# Designing a minibinder for a Rap1a immunity protein

A tryptophan on a target helix sits in the middle of this site, with nonpolar side chains to one side and a pair of arginines to the other. The target is a Rap1a immunity protein domain-containing protein from Sphingomonadales, and the binder is a helical minibinder of 63 residues. None of these binders has been made or assayed, so every structure and binding effect is a prediction.

Target sequence: MKLKVLIVLAALMGSSNLPASASDTPRFDGKALLQQCDSAEPLIAMSCWSFITGVLEGSLATSAAREEKPIICLPEVYSQRMIRDSVLAWIRLNEQYQPLSSGPLVTQAMRRQFPCNSD

Starting binder: MEEVLAQVKAHVERFNALGIKVEKEDVDEIISKLEGKFPSESDRKRLEEFKEELYRIVEEAAQ

A model of the two together, with the target as the first chain:
């Protein structure tokens, strides 16, 4: 009898594990970022440039504040356009990751495109 | 039109001041988008003048 009561409670807990909030997508995912970057409106496109720079600078600032090695290592010679083009090319080629939140997604793209040496 | 151009110019100048270097290829992209927004022939003449203005800003920031 007591074991059968536990089975019923488990069924109720199963129902409560389906709240609508678990299905929410990130409001600013990689698809939305690409829409900004591809926008016909110049100020919206420049917002894409600003976002990507902000993610890079945020990562470098966090590593410096923690006195840790950076996780993104830019080449000796680079431009902001080169960084953006590399990041966006990676994101476009990896469509399976475009539903991720744009901050983590851009960070991952930068780590793949601009890896640090193992030392 | 002039209000939009003033906003674009201010953003280019702010980016350069922040170390987000705007290049001539970026200017070309900005102008291409503006040409789509303002397609009339008189607007094209103004946009050509604006492109040259942005080129000067970007070149000065590179020095």
């Amino acid at each position: 009898m007591k074991l059968k009561v536990l089975i019923v409670l488990a069924a109720l807990m199963g129902s409560s594990n389906l709240p609508a909030s678990a299905s929410d997508t990130p409001r600013f995912d990689g698809k939305a970022l690409l829409q900004q970057c591809d926008s016909a409106e110049p100020l919206i496109a420049m917002s894409c440039w600003s976002f990507i720079t902000g993610v890079l600078e945020g990562s470098l600032a966090t590593s410096a504040a923690r006195e840790e090695k950076p996780i993104i290592c830019l080449p000796e010679v680079y431009s902001q356009r080169m960084i953006r083009d590399s990041v966006l090319a990676w994101i476009r080629l990896n469509e399976q990751y475009q539903p991720l939140s744009s901050g983590p997604l851009v960070t991952q793209a930068m780590r793949r495109q601009f890896p640090c040496n193992s030392d | 039109m002039e209000e939009v151009l003033a906003q674009v110019k201010a953003h280019v100048e702010r980016f350069n001041a922040l170390g987000i270097k705007v290049e001539k290829e970026d200017v070309d992209e900005i102008i291409s988008k503006l040409e789509g927004k303002f397609p009339s022939e008189s607007d094209r003449k103004r946009l050509e003048e604006f492109k040259e203005e942005l080129y000067r800003i970007v070149e000065e920031a590179a020095q």

Each variant places mutations in the incumbent, the best binder so far, and is compared with it.

## The binder's loop and second helix

I20A/K33Y makes predicted binding much weaker. In the incumbent, loop residue I20 rests on target T53, while K33 in helix 2 lies along target A40, P42 and A45 and hydrogen bonds to the S39 backbone. Alanine shortens one side chain and tyrosine puts a rigid ring in place of the other. The variant cannot be placed reliably, so its contacts are unknown.

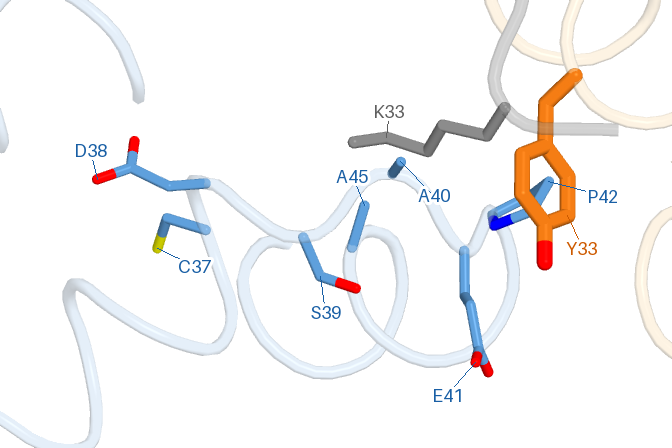
K33Y near target S39, A40, P42 and A45, with the old side chain gray, the new one orange and target residues blue. In every panel, a dashed line is a polar contact in that particular model; some don't hold up in repeat predictions, and the text doesn't count them.

The next variant, I20L/K21R/K33Y, appears in the model to impair binding severely. Leucine preserves the bulk at position 20, and K21 only grazes target Q80, yet again no dependable pose emerges. Suspicion falls on the shared K33Y, although it is never tried alone.

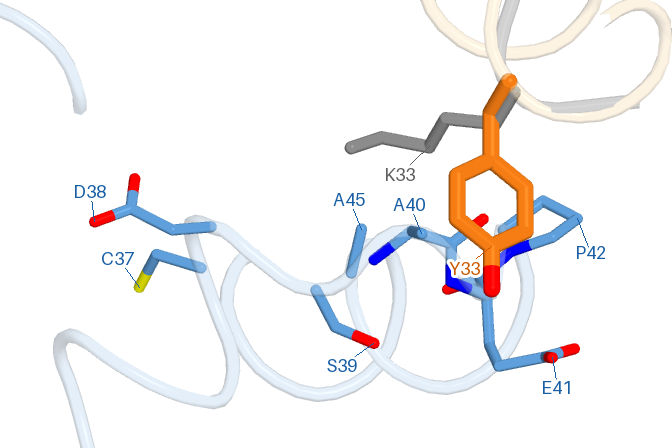
K33Y beside target S39, A40, P42 and A45, with the variant overlaid on the earlier pose.

Once I30Y/L34R is in the sequence, affinity is expected to be far lower. In helix 2, I30 covers target M46 and W49, the central tryptophan, and L34 touches target P42. The variant's position is uncertain, but a larger ring and a charge plausibly fit this nonpolar patch poorly.

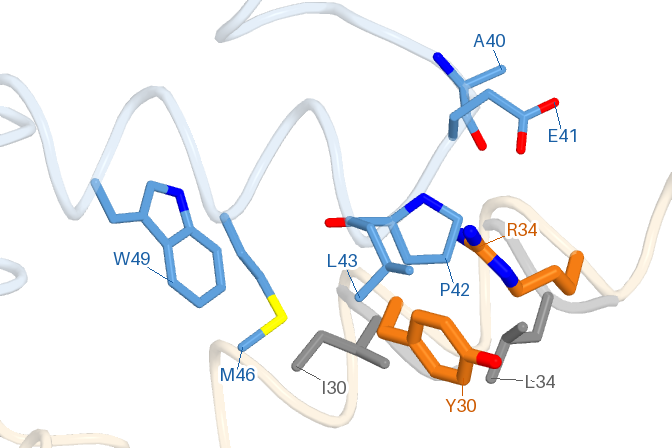
I30Y/L34R near target P42, M46 and W49, superimposed on the earlier pose.

Computed affinity after E29L/K33R stands far below the incumbent's. Leucine cannot keep the salt bridge from binder E29 to target R81, and arginine, though still positive, changes the tip that meets the target's S39 backbone. Without a trustworthy pose, either could be responsible.

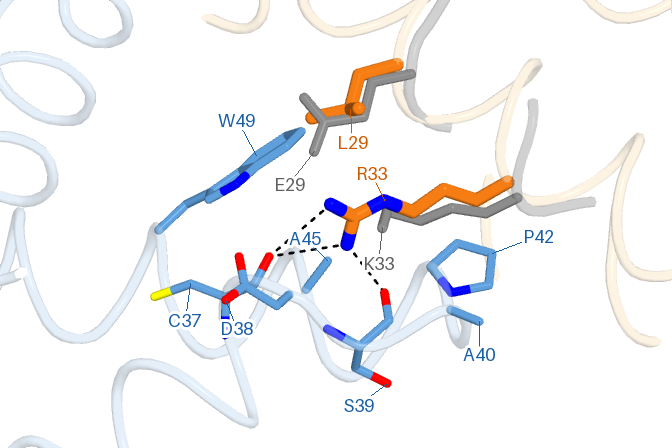
E29L/K33R with target S39, P42, A45 and W49.

## The third helix and the helical face

With L47I in place, predicted binding is stronger than for the incumbent. This helix 3 position makes no lasting target contact with either side chain, but helix 1 settles differently. Binder V8 moves from target P42 and L43 to M46, V4 reaches L43, and H11 trades L43 for a hydrogen bond to target S50. The effect is presumably indirect, through the binder's own packing. L47I is carried forward.

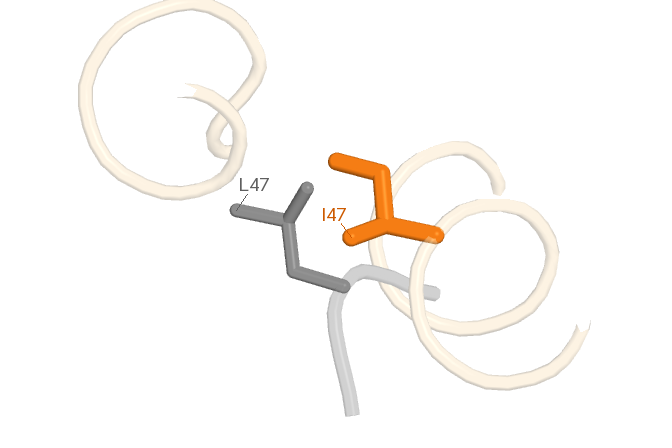
L47I, with no target residue near enough to draw.

In the F15Y/D26P/K33L variant, the binder's modeled hold is much weaker. F15 in helix 1 contacts target W49, S50, T53 and Q80, whereas tyrosine keeps only S50 and T53, hydrogen bonding to the S50 backbone. Proline at 26 gives up salt bridges to target R81 and R84 and may strain helix 2. Leucine at 33 loses target A45 and the bond to S39. These losses cannot be weighed separately.

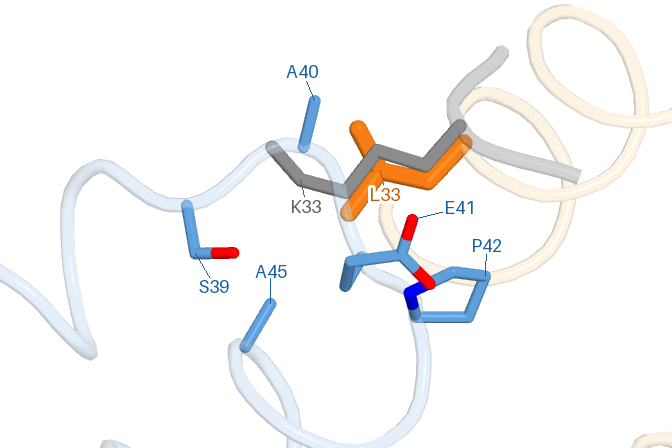
K33L against target S39, A40, P42 and A45.

## Around target E57 and Q80

R14K/L18V/K21E makes no real difference to predicted binding. In helix 1, lysine drops R14's hydrogen bond to target S50, and valine falls short of target E57, which L18 touched. Glutamate at 21 leans on target Q80 but loses K21's backbone hydrogen bond to it. These contacts may be dispensable, or offset by binder V8 and H11 returning to target L43. The incumbent stays.

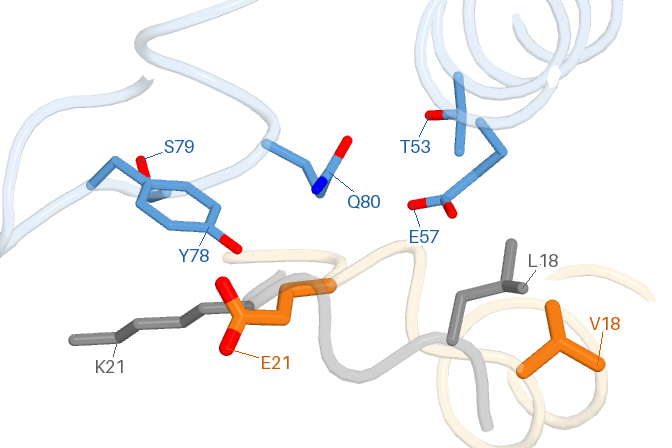
L18V/K21E near target E57, S79 and Q80.

What is modeled next is L18D/K37D, and it appears to impair binding greatly. Binder L18 lay against target E57, and K37 in helix 2 paired with target E41 while touching P42. Neither aspartate holds a contact, and the binder shifts. Each introduces an acid where the target offers a glutamate, so repulsion is a likely cause.

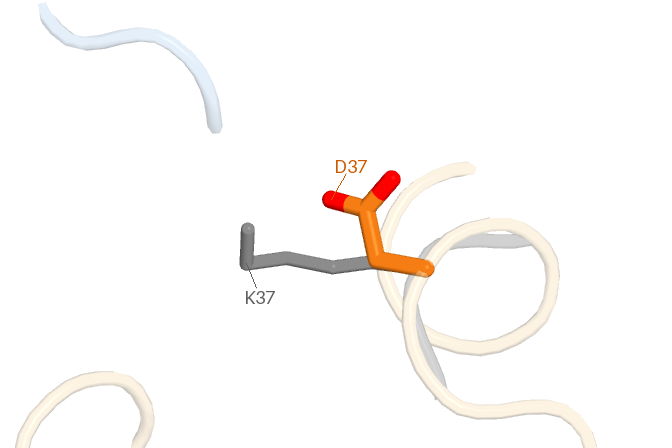
K37D, with the old binder overlaid on the new pose and no target residue close enough to show.

Once V12I/L18K/K21I is in the sequence, predicted affinity is higher. Lysine at 18 keeps the packing on target E57 and adds a salt bridge. Isoleucine at 21 retains contact with target S79 and the backbone bond to Q80, and its branched shape may steady the loop. Position 12 only brushes target M46, before and after. No single mutation can be credited, and all three enter the incumbent.

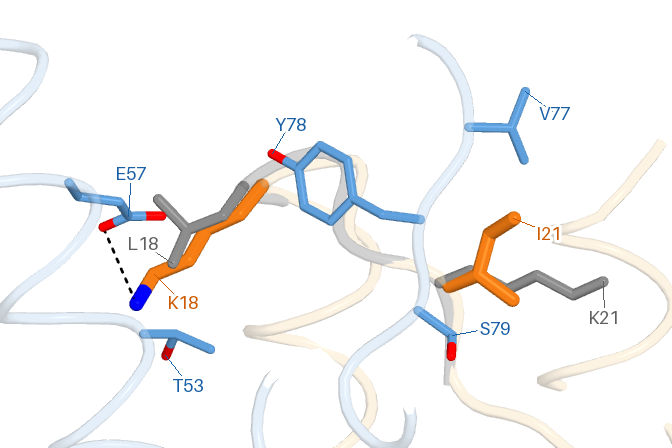
L18K/K21I beside target E57, Y78 and S79.

Modeled affinity after H11Y/I20R stands far below the incumbent's. Binder H11 touched target M46 and bonded to S50, while I20 nestled against target T53, Y78 and Q80. The binder now adopts another pose, with Y11 at target C73, P75 and F114 and R20 without a stable partner. The larger side chains may not fit the original site.

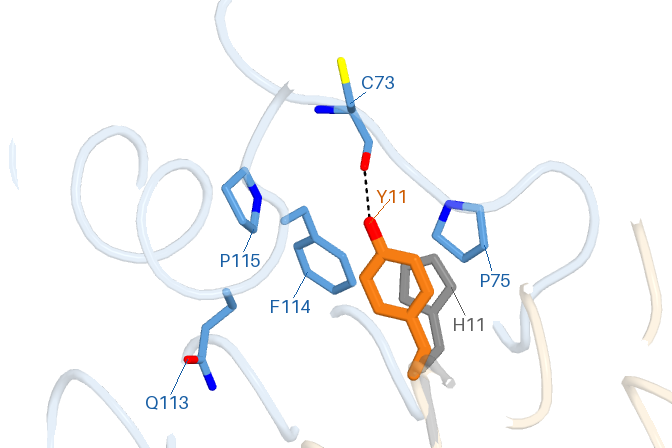
H11Y near target C73, P75 and F114, with the old binder superimposed on the new pose.

With K18R in place, predicted binding is about the same as for the incumbent. Both side chains lie against target E57 and form a salt bridge with it, so the two long cations seem interchangeable. Lysine stays.

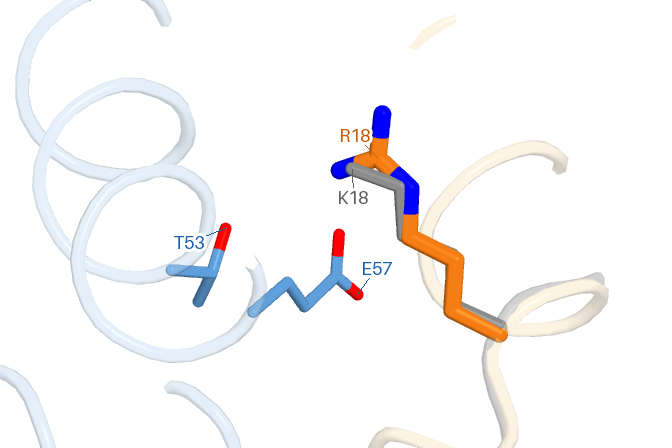
K18R next to target T53 and E57.

## From target E41 to W49

In the F15H variant, the binder's computed hold is weaker. Histidine keeps target T53 and Q80, even hydrogen bonding to T53, but loses W49 and S50. Binder D26 also slips off W49. Tyrosine at 15 lost that tryptophan too, which suggests that a wholly nonpolar ring sits here best. F15 is retained.

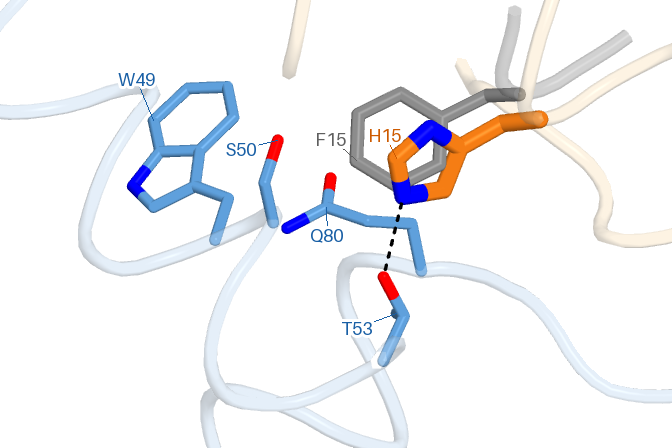
F15H among target W49, S50, T53 and Q80.

Q7L/V8F/I12K makes predicted binding much weaker. Along helix 1, leucine at 7 still meets target L43, but F8 only skims target M46, where valine packed, and K12 finds no regular partner. The pose moves, taking binder F15 off target W49 and T53. Extra bulk at 8 or charge at 12 may unseat the helix.

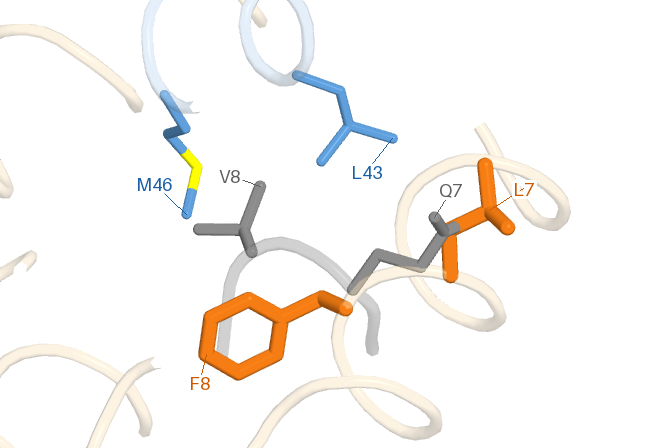
Q7L/V8F facing target L43 and M46.

Modeling L34Y/K37N suggests badly impaired binding. Tyrosine at 34 still rests on target P42, but asparagine at 37 loses both P42 and the salt bridge to target E41. Together with the K37D variant, this points to a need for lysine's reach and charge, though neither variant isolates it.

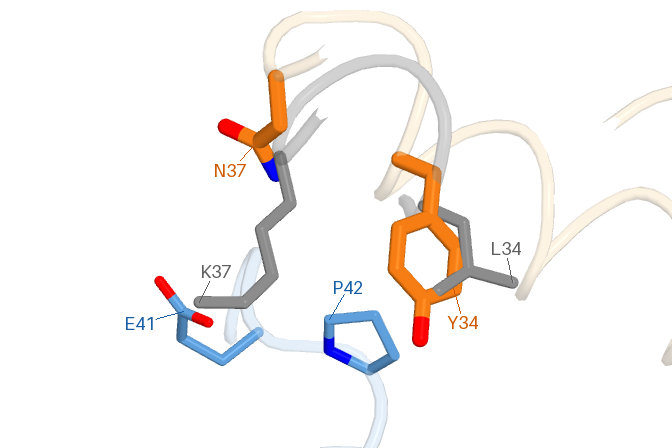
L34Y/K37N opposite target E41 and P42.

## Beside target R81

Once K18L/D26S is in the sequence, affinity is predicted to be higher. Leucine returns to position 18, touching target E57 without a salt bridge. Serine at 26 gives up the bridges to target R81 and R84, stays on W49 and hydrogen bonds to Q80. Meanwhile binder E23 pairs with R81 and E29 packs on W49. The smaller residue may let its neighbors settle more favorably. Both mutations are kept.

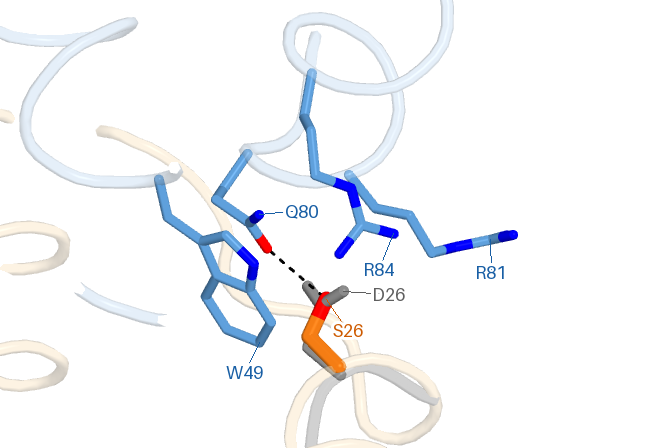
D26S amid target W49, Q80, R81 and R84.

Expected affinity after E23S stands far below the incumbent's. This loop glutamate packs against target S79 and R81, hydrogen bonding to the first and forming a salt bridge with the second. Serine lacks both its length and its charge, and the variant has no convincing pose. Because the mutation comes alone, it marks E23 as a likely anchor.

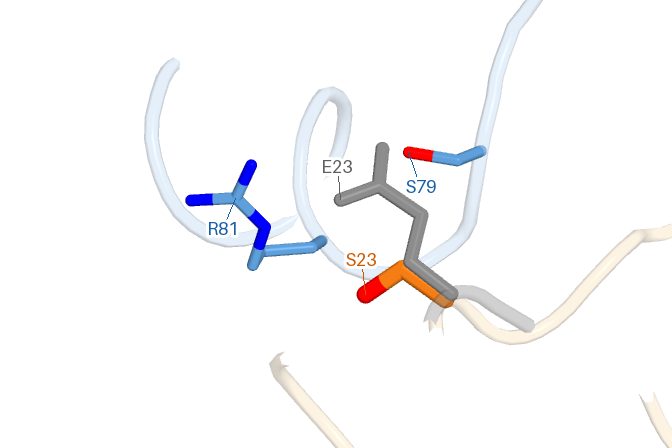
E23S near target S79 and R81, with the variant overlaid on the earlier pose.

With E23D/S26D in place, modeled binding is weaker than for the incumbent. The shorter D23 keeps the salt bridge to target R81 but loses S79. D26 holds target W49 and Q80 and also pairs with R81. Added charge does not seem to replace glutamate's reach, although either mutation could contribute.

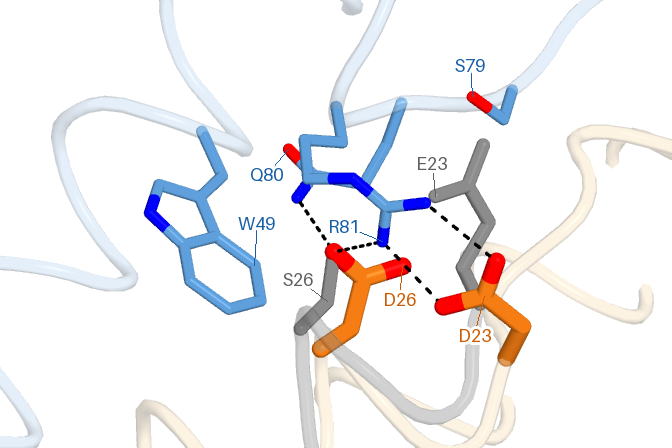
E23D/S26D with target W49, S79, Q80 and R81.

## What the target wants

The best design is the one produced by K18L/D26S. It differs from the start by V12I/K21I/D26S/L47I and is predicted to bind far better, with a confidently modeled interface.

Final binder: MEEVLAQVKAHIERFNALGIIVEKESVDEIISKLEGKFPSESDRKRIEEFKEELYRIVEEAAQ

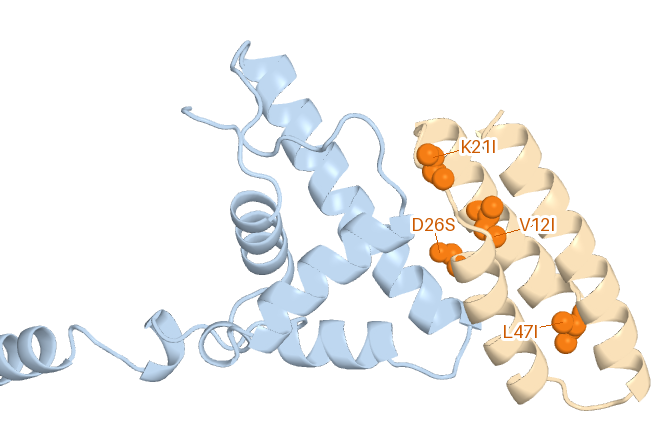
The final complex, with the target pale blue, the binder pale orange and side chains changed from the start as orange spheres.

The predictions favor a nonpolar center, with binder F15 and I30 on target W49, V8 and H11 on M46, I20 on T53 and L34 on P42. Around it they favor long charged side chains: E23 reaching target S79 and R81, K33 reaching the S39 backbone, and K37 pairing with E41. The clearest evidence is for F15 and E23, which were each mutated alone.

A small polar residue suits binder position 26 in the best model, and position 18 accepts leucine or a long cation. Isoleucine at 47 improves predicted binding from outside the interface. The predictions argue against polar rings at 15, shorter side chains at 23 and, more tentatively, extra bulk in the center or acids facing target E41 and E57.